The target was a SOS response-associated peptidase domain from unclassified Hahella, and the binder was a single small protein of 73 residues. Everything said here about structure and binding was computed, and none of it was measured in a laboratory.

Target sequence: MTPSWAPEPTAKYNMFNAKAETIETSKAFKTSFQRRRAIIPASGFIEWKLENGVKQPYYIKPESGRCFFGGIWDIWSKGDAYLESCAIITTEASPSLQALHHRMPVLLTPDQFNAWLNANTPLVDIRPMLAPRELTNWVYYPLSTAVNNARNKSRQAVEPTDSPKPLADK

Starting binder sequence: QPRIRVRTYRTENGNEFIAVTVKFEDGTKTLIFRPLDGERVSNKKVEKVLDRALEEEEEEDENFEDFFDFIRI

Predicted starting complex, target first:
């Protein structure tokens, strides 16, 4: 017997963003924020900066290893159908990132994981985890604007077009 | 249509975690790590379970070393 076959998801999985500033009052997100938090590991994230009239994509990553986004999840079911959804929580960019973009994902560190995933953690202890994190020991590099085109499915679209630079001086 | 893989991880004290991997047609993938039920997450080994989930996903896709997330803010 293998309960791992259930739930069998429908062919759909939805991804959203949720703003930290409104997440506790948002009809769509408040219950998931209270009870259904998630961790999303990543190598980094992409942001677009307006340069000379063009949206220039940059990849932003720690110098080594992974980063971890704070997220929320929900499952909707009706009859035999399941739909799982996830939102990545975003917040105001920290100062070192502001030159590139005004938003950033909420970033977690491993010491926060247990409290973040436990639905019984009081929200007063969760709220500080939503604050923008200064990105020391992070780098960024430009990407080809081909990544803006959904038709470009090659890994080359996410290759650096110039050497990585530190996000914060010193 | 994205491909979805679900793996379940159970600790000695009975907590269950789910790793949902979503692989998009452009070759990127995202892992969502969450408890099955958040009301009983008391395991201080969450980091170890997450590391195991990531290791198993890297082994399953030997051509991927990192997760690329296209996060638009």
């Amino acid at each position: 017997m293998t309960p791992s076959w259930a739930p069998e998801p429908t062919a759909k999985y939805n991804m959203f963003n949720a703003k930290a500033e409104t997440i506790e009052t948002s009809k769509a997100f408040k219950t998931s924020f209270q009870r259904r938090r998630a961790i999303i590991p990543a190598s980094g994230f992409i942001e677009w900066k307006l340069e000379n009239g063009v949206k220039q994509p940059y990849y932003i990553k720690p110098e080594s290893g992974r980063c971890f986004f704070g997220g929320i999840w929900d499952i909707w079911s009706k009859g035999d159908a399941y739909l799982e959804s996830c939102a990545i929580i975003t917040t105001e960019a920290s100062p070192s990132l502001q030159a590139l973009h005004h938003r950033m994902p909420v970033l977690l560190t491993p010491d926060q994981f247990n409290a973040w995933l436990n639905a019984n953690t009081p929200l007063v202890d969760i709220r500080p985890m939503l604050a923008p994190r200064e990105l020391t020991n992070w780098v960024y590099y430009p990407l080809s604007t081909a990544v803006n085109n959904a038709r470009n499915k090659s890994r080359q679209a996410v290759e650096p077009t110039d050497s990585p630079k530190p996000l914060a001086d010193k | 249509q994205p491909r979805i893989r679900v793996r379940t991880y159970r600790t000695e004290n009975g907590n269950e975690f789910i790793a949902v991997t979503v692989k998009f047609e452009d070759g990127t993938k995202t892992l969502i790590f969450r408890p099955l039920d958040g009301e009983r997450v008391s395991n201080k080994k969450v980091e170890k379970v997450l590391d195991r989930a990531l290791e198993e996903e890297e082994e399953e896709d030997e051509n991927f070393e990192d997760f690329f997330d296209f996060i638009r803010i």

The site poses a mixed chemical problem. Its middle is largely apolar, built from target residues Tyr13, Ile39, Ile40, Pro41, Phe113 and Leu117, and a binder must cover it with matching hydrophobic side chains. Charge is scattered around this surface: target Glu84 is acidic, whereas target Arg66, Lys153 and Arg155 are basic. Along one edge lie the polar target residues Asn114, Asn118 and Asn120, which offer hydrogen bonds.

The starting binder met the apolar middle with its third strand (residues 31 to 35), where the backbone of Phe33 paired with that of target Ile39. Its first helix, from about residue 46, lay against target Phe113, and its C-terminal loop reached target Phe69 and Trp48. Each variant below was built on the best design so far, which at the outset was this starting binder.

## Ile32Pro/Leu54Ala

Consider Ile32Pro/Leu54Ala: the pair was predicted to hurt binding to the target severely. Binder Ile32, in the third strand, had packed against target Tyr13 and Cys86. Binder Leu54, in the first helix, had covered target Pro41 and the side chain of target Arg66. With both mutations in place, the modelling gave no trustworthy placement of the binder, so no new contacts could be read. A likely contributor is proline's lack of a backbone N-H, which strands normally use for pairing, but the smaller alanine was introduced at the same time and the two effects cannot be separated. Neither mutation was carried forward.

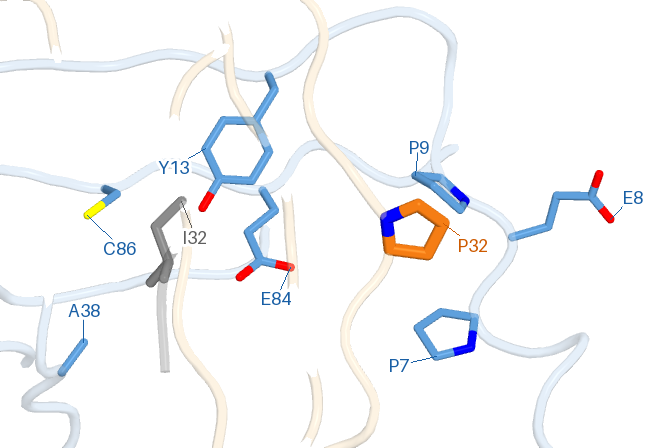
Close-up of Ile32Pro laid onto the earlier design's pose, with the old side chain in gray, the new one in orange and target residues including Tyr13, Glu84 and Cys86 in blue. The close-ups each come from a single predicted structure, whose polar contacts are dashed; only those that persist from model to model count as bonds in the text.

## Ile32Glu/Arg34Asn

Introduced into this binder, Ile32Glu/Arg34Asn was a severe predicted setback for binding. Binder Ile32 had again been the apolar partner of target Tyr13 and Cys86. Two residues along the same strand, binder Arg34 had packed on target Ala38 and Trp73 and formed a salt bridge with target Glu84. The variant yielded no dependable bound arrangement. Charge offers a plausible reason: one mutation added an acid to an apolar contact, and the other removed the positive partner of target Glu84. Because both changes were made together, their shares in the loss remain unknown. The starting binder stayed the best design so far.

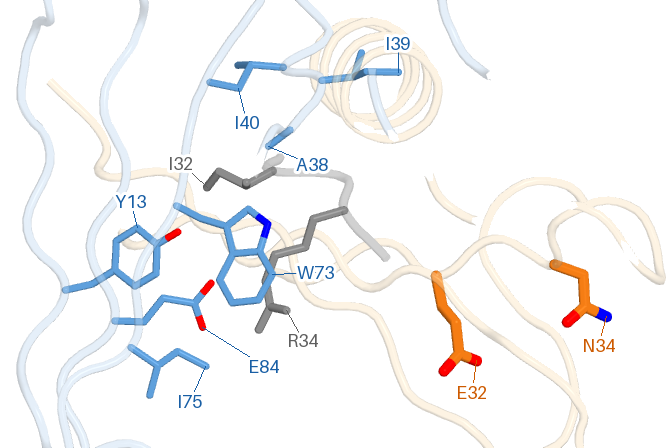
Close-up of Ile32Glu and Arg34Asn laid onto the earlier design's pose, with target residues including Tyr13, Trp73 and Glu84.

## Arg40Asp/Glu65Ser

Following Arg40Asp/Glu65Ser, binding to the target was predicted to be enhanced. Both positions lie in binder loops, and neither original side chain had held a lasting contact with the target. In the new model, binder Asp40 hydrogen-bonded to target Asn118, while Ser65 still made no lasting contact.

The binder also shifted on the surface. The backbone of binder Val41 now hydrogen-bonded to target Asn114, and binder Asn43 packed on target Pro110 while its side chain bonded to the backbone of target Asp111. The salt bridge between binder Glu39 and target Arg35 was lost. A short polar side chain probably suits this asparagine-bearing edge, although the shift and the second mutation prevent the gain from being assigned to Asp40 alone. Both mutations were kept, giving a new best design so far.

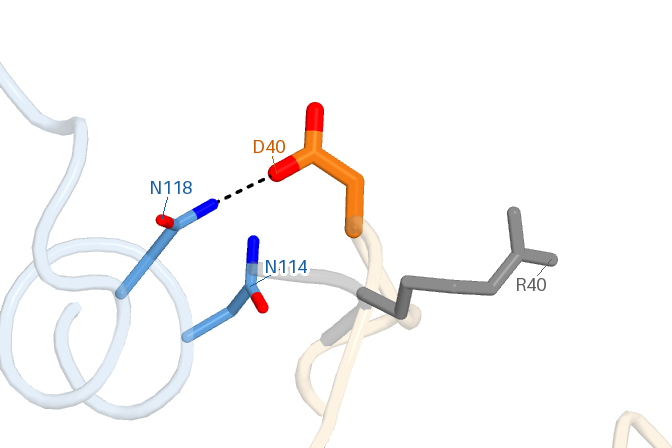
Close-up of Arg40Asp with the old binder laid onto the new pose, showing target residues Asn114 and Asn118.

## Phe64Val/Phe70Tyr

Phe64Val/Phe70Tyr came next, and the pair was predicted to hurt binding to the target. Binder Phe64, in a loop, had made only slight contact with target Arg155, and valine made none that lasted. Binder Phe70, in the C-terminal loop, had packed on target Asn17, Ile88 and Thr90; as tyrosine it packed on target Phe45 instead.

Elsewhere, binder Ile4 gained contact with target Ala11, and binder Val41 packed on and backbone-bonded to target Asn118. Against this, binder Asn43 lost its contacts with target Pro110 and Asp111. The extra hydroxyl of tyrosine may have fitted poorly where phenylalanine had met Ile88, but the variant does not show which mutation was responsible. The Arg40Asp/Glu65Ser design was retained.

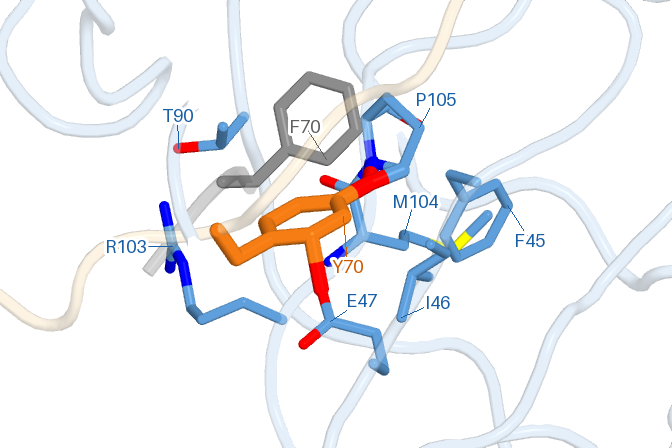
Close-up of Phe70Tyr, with target residues including Phe45, Ile46, Thr90 and Pro105.

## Phe64Tyr

Introduced into this binder, Phe64Tyr was a predicted setback for binding. This single mutation kept the aromatic ring and added a hydroxyl group. Binder residue 64 grazed target Arg155 both before and after, so its own contacts do not explain the result.

The differences lay elsewhere. The hydrogen bond from binder Asp40 to target Asn118 disappeared, as did the backbone bond from binder Val41 to target Asn114 and the packing of binder Asn43 on target Pro110. In partial exchange, Val41 packed on target Asn118 and the backbone of Asn43 bonded to target Asn114. These rearrangements accompanied the poorer prediction, but whether they caused it is uncertain. Phenylalanine was kept at position 64.

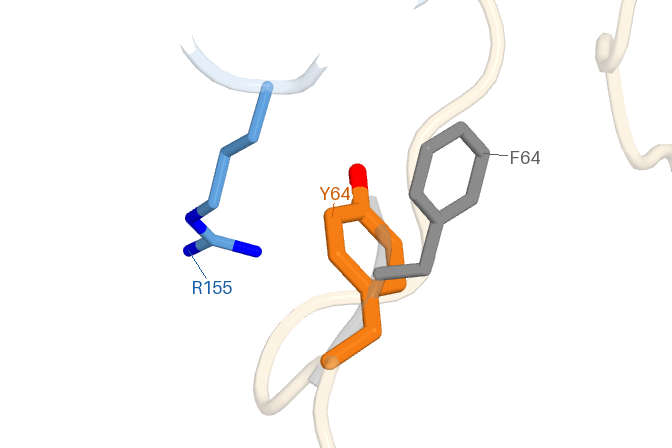
Close-up of Phe64Tyr with the old binder laid onto the new pose, showing target residue Arg155.

## Glu25Leu/Phe64Tyr

Following Glu25Leu/Phe64Tyr, binding to the target was predicted to be reduced. Binder residue 25, in a loop, had no lasting target contact as glutamate and gained none as leucine. Binder Phe64 lost even its slight touch on target Arg155 when it became tyrosine.

Binder Val41 gained packing on target Asn118, while binder Asn43 lost its packing on target Pro110 and Asp111 and its side-chain hydrogen bond to the backbone of Asp111. Phe64Tyr had already been predicted to weaken binding on its own, so this variant shows only that Glu25Leu did not restore what was lost. Any separate effect of the leucine is unresolved. Neither mutation was carried forward.

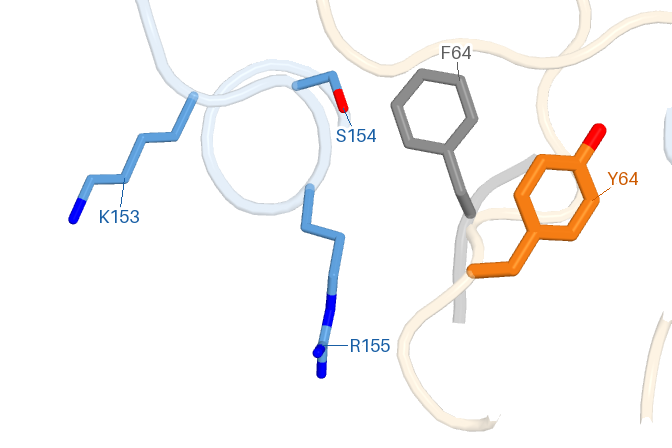
Close-up of Phe64Tyr in the Glu25Leu/Phe64Tyr variant, showing target residues Lys153, Ser154 and Arg155.

## Asp26Tyr

With Asp26Tyr, the prediction was again that the change hurts binding to the target. Binder Asp26, in the loop after the second strand, had packed on target Arg151 and Lys153, and its backbone had paired with that of Lys153. Tyrosine kept only slight contact with target Ser154 and Arg155.

The binder shifted as well. Binder Phe68 gained packing on target Val158, but binder Ile4 lost target Tyr13, and binder Asn43 lost its contacts with target Pro110 and Asp111. The simplest inference is electrostatic: an acidic side chain suits this basic patch, and tyrosine is uncharged. Aspartate was retained.

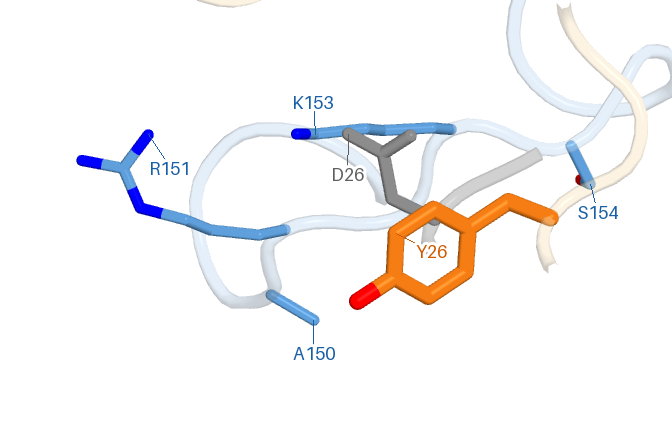
Close-up of Asp26Tyr, showing target residues Ala150, Arg151, Lys153 and Ser154.

## Leu31Glu/Phe33Asp

Introduced into this binder, Leu31Glu/Phe33Asp was a severe predicted setback for binding. Both residues sit in the binder's third strand. Leu31 had packed on target Pro41, and Phe33 had packed on target Ile39 and Leu117 while its backbone paired with that of Ile39.

After the double mutation, the predicted complex had no reliable geometry. Two acidic side chains had replaced two hydrophobic ones opposite an apolar part of the target, which probably carried a heavy cost. The variant cannot show whether either change alone would have been tolerated. The best design so far was unchanged.

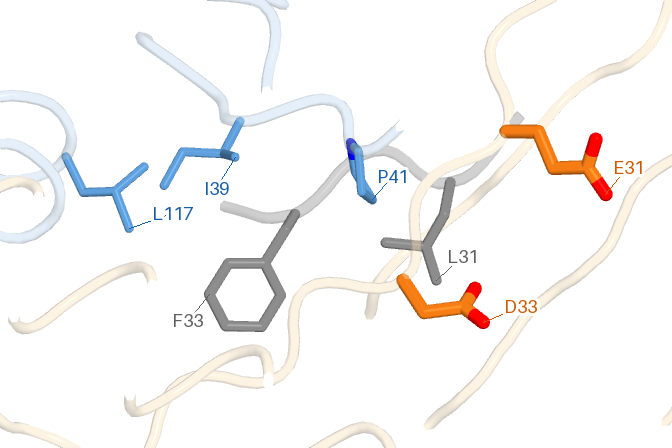
Close-up of Leu31Glu and Phe33Asp laid onto the earlier design's pose, showing target residues Ile39, Pro41 and Leu117.

## Val46Ile

Following Val46Ile, binding to the target was predicted to be enhanced. Binder Val46, in the first helix, had packed on target Phe113 and Asn114. Isoleucine kept both contacts and added target Leu117.

Other contacts changed in both directions. The backbone of binder Gly38 paired with that of target Ala119, and binder Ile73 reached target His101. Binder Phe17 lost target Leu117, Asp40 lost its bond to target Asn118, and Asn43 lost its packing on target Pro110. As the only mutation made, Val46Ile can be credited with the predicted gain, probably because its slightly larger apolar side chain covered more of the hydrophobic surface. It joined Arg40Asp and Glu65Ser in the new best design so far.

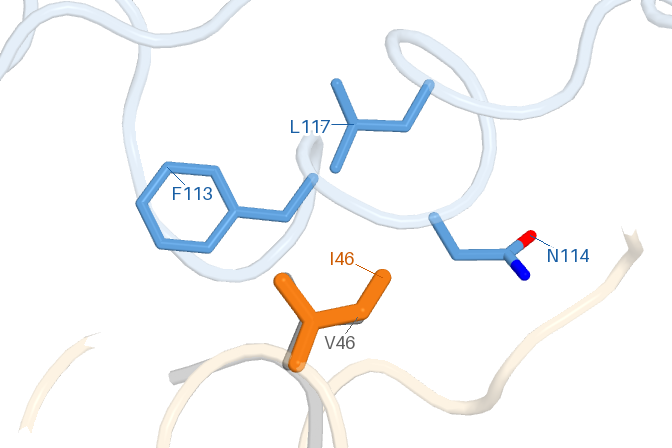
Close-up of Val46Ile, showing target residues Phe113, Asn114 and Leu117.

## Ile73Leu

Ile73Leu altered the binder's last residue, and it was predicted not to change binding to the target appreciably. Binder Ile73 had packed on target Glu47, His101 and Arg103. Leucine packed instead on target Phe45 and Pro105, and its backbone paired with that of target Ile46.

The backbone hydrogen bond from binder Arg72 to target Asn17 was lost. Leucine and isoleucine are similar in size and equally apolar, so it is reasonable that one set of contacts could stand in for the other. With no predicted advantage, the mutation was not adopted.

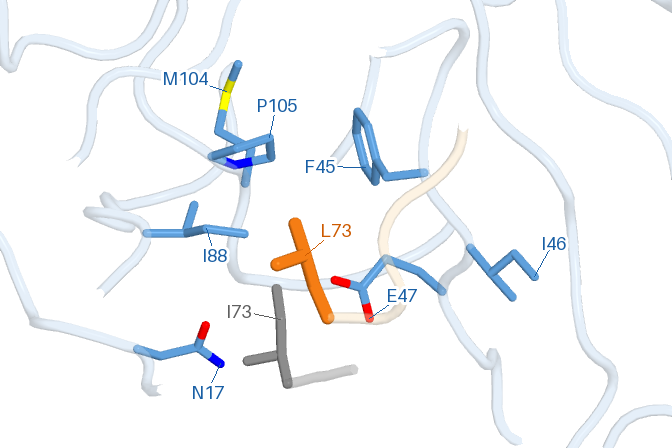
Close-up of Ile73Leu, with target residues including Phe45, Ile46, Glu47 and Pro105.

## Ile4Asp

Introduced into this binder, Ile4Asp was a severe predicted setback for binding. Binder Ile4, in the first strand, had packed on target Ala11 and Tyr13. Aspartate lost both and made only slight contact with target Glu84.

Binder Phe24 gained packing on target Asn14, but binder Arg72 lost its backbone bond to target Asn17, and binder Ile73 lost target His101 and Arg103. The new side chain exchanged apolar contact for the neighborhood of a like charge, a probable reason for the large loss. This was a single mutation, so the result bears directly on position 4. Isoleucine was kept.

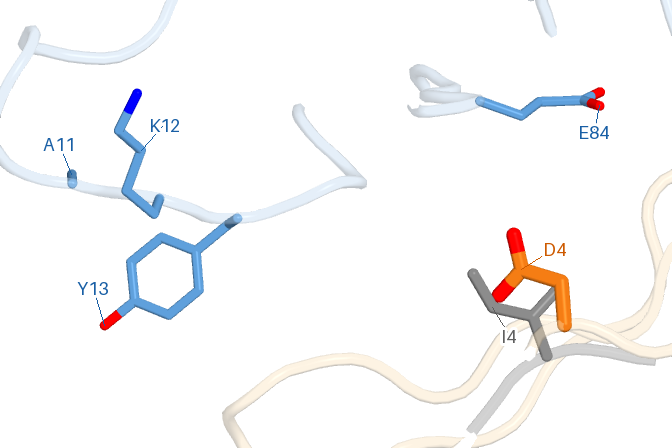
Close-up of Ile4Asp, showing target residues Ala11, Lys12, Tyr13 and Glu84.

## Arg34Ser/Asp69Asn

Following Arg34Ser/Asp69Asn, binding to the target was predicted to be greatly reduced. Binder Arg34 had packed on target Ala38 and Trp73 and paired with target Glu84. Binder Asp69, in the C-terminal loop, had made only slight contact with target Gly44, Phe45 and Tyr59.

No convincing bound pose emerged for the variant. Serine is short and uncharged, so it could not replace arginine's salt bridge, and this is the likelier source of the trouble. The simultaneous change at position 69 leaves that inference unproven. Both original residues stayed in the best design so far.

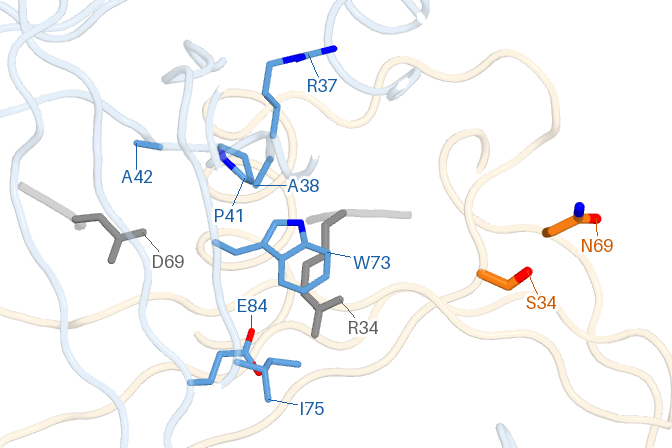
Close-up of Arg34Ser and Asp69Asn laid onto the earlier design's pose, with target residues including Ala38, Trp73 and Glu84.

## Ile18Leu/Leu54His

The pair Ile18Leu/Leu54His was predicted to hurt binding to the target severely. Binder residue 18, in the second strand, had no lasting target contact before or after. Binder Leu54 had packed on target Pro41 and Arg66; histidine kept both contacts and added a hydrogen bond to Arg66.

Binder Phe17 also gained target Leu117, and binder Leu50 gained target Ile39 and Pro41. The losses were the backbone pairing of binder Gly38 with target Ala119 and the hydrogen bond from binder Asp40 to target Asn114. This balance does not account for so large a drop, and the variant does not separate the two mutations. Neither was carried forward.

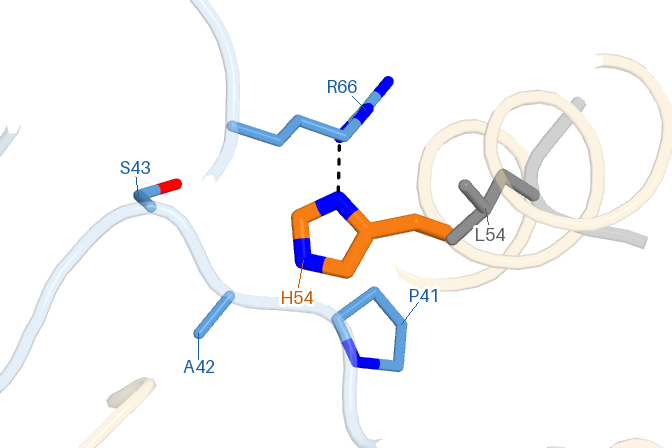
Close-up of Leu54His, showing target residues Pro41, Ala42, Ser43 and Arg66.

## Gly38Pro

Introduced into this binder, Gly38Pro was a neutral change for predicted binding. Binder Gly38 lies in a loop, where its backbone paired with that of target Ala119. Proline preserved this pairing.

Around it, binder Phe17 gained packing on target Leu117, and binder Glu39 gained a salt bridge with target Arg35 and a backbone bond to target Asn120. Binder Arg34 lost its packing on target Ala38, and the bonds from binder Asp40 and the Val41 backbone to target Asn114 disappeared. The gains and losses may roughly have offset one another. Glycine was retained.

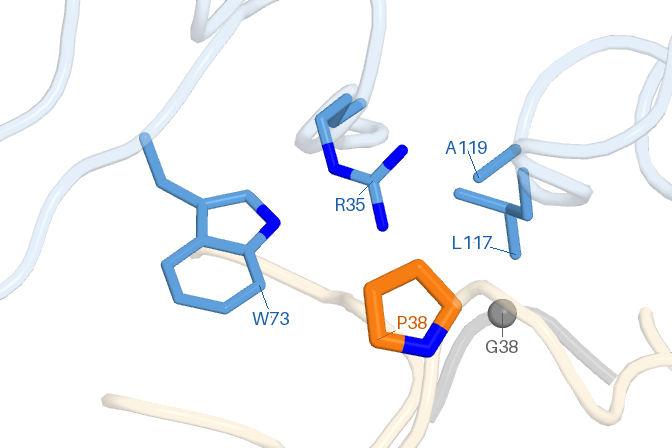
Close-up of Gly38Pro, showing target residues Arg35, Trp73, Leu117 and Ala119.

## Ile46Trp

Following Ile46Trp, binding to the target was predicted to be greatly reduced. Binder Ile46, in the first helix, had packed on target Phe113, Asn114 and Leu117. With tryptophan there, the model could not place the binder with any confidence.

Tryptophan is also largely apolar, so hydrophobic character alone was evidently not enough. Its much greater bulk probably could not be accommodated where isoleucine had fitted. Isoleucine was kept.

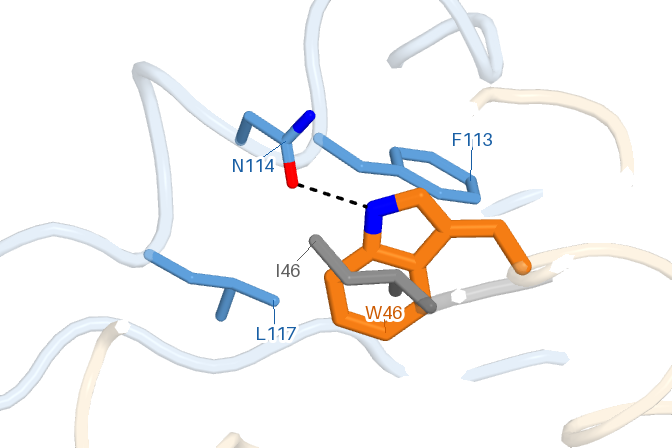
Close-up of Ile46Trp, showing target residues Phe113, Asn114 and Leu117.

## The best design overall

The best design overall carried Arg40Asp, Glu65Ser and Val46Ile, and it was predicted to bind better than the starting binder.

Final binder sequence: QPRIRVRTYRTENGNEFIAVTVKFEDGTKTLIFRPLDGEDVSNKKIEKVLDRALEEEEEEDENFSDFFDFIRI

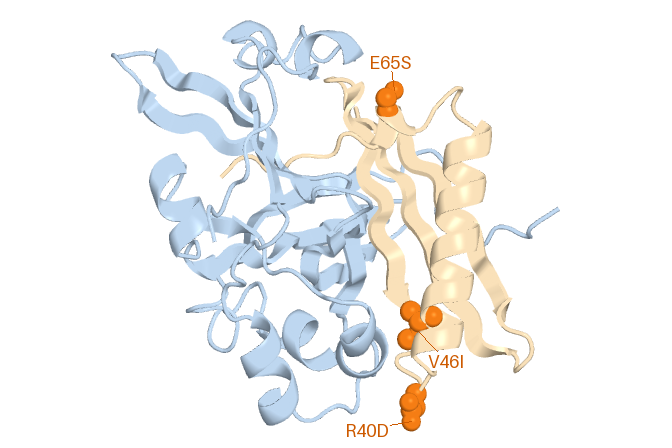
The whole final complex, with the target in pale blue, the binder in pale orange and the side chains that differ from the start shown as orange spheres.

## What this target asks of a binder

The predictions favored an apolar core on the binder. Position 4 wanted a hydrophobic side chain against target Ala11 and Tyr13, a conclusion supported by a single mutation. Positions 31, 32 and 33 appeared to want the same against target Pro41, Tyr13, Cys86, Ile39 and Leu117, but they were tested only in combinations. Acids were best avoided at all four positions, and proline seemed a poor choice at 32.

Position 46 was sensitive to size. Isoleucine was favored over valine, whereas tryptophan was strongly disfavored, so a medium-sized aliphatic side chain suited target Phe113 and Leu117. Leucine appeared preferable to alanine or histidine at position 54, though each came with another mutation and the contacts did not explain the histidine result.

Charge had to match its surroundings. Arginine at position 34 appeared valuable opposite target Glu84, since both variants that removed it fared much worse, each alongside a second change. Aspartate at 26 was favored over tyrosine beside target Arg151 and Lys153. Aspartate at 40 suited the edge near target Asn114 and Asn118, but its benefit was never separated from that of Ser65.

In the loops, phenylalanine was favored over tyrosine at position 64 for reasons the contacts left unclear, and probably also at 70, where the evidence was combined. Positions 38 and 73 were more forgiving: glycine and proline were predicted to be nearly equivalent at the first, and isoleucine and leucine at the second.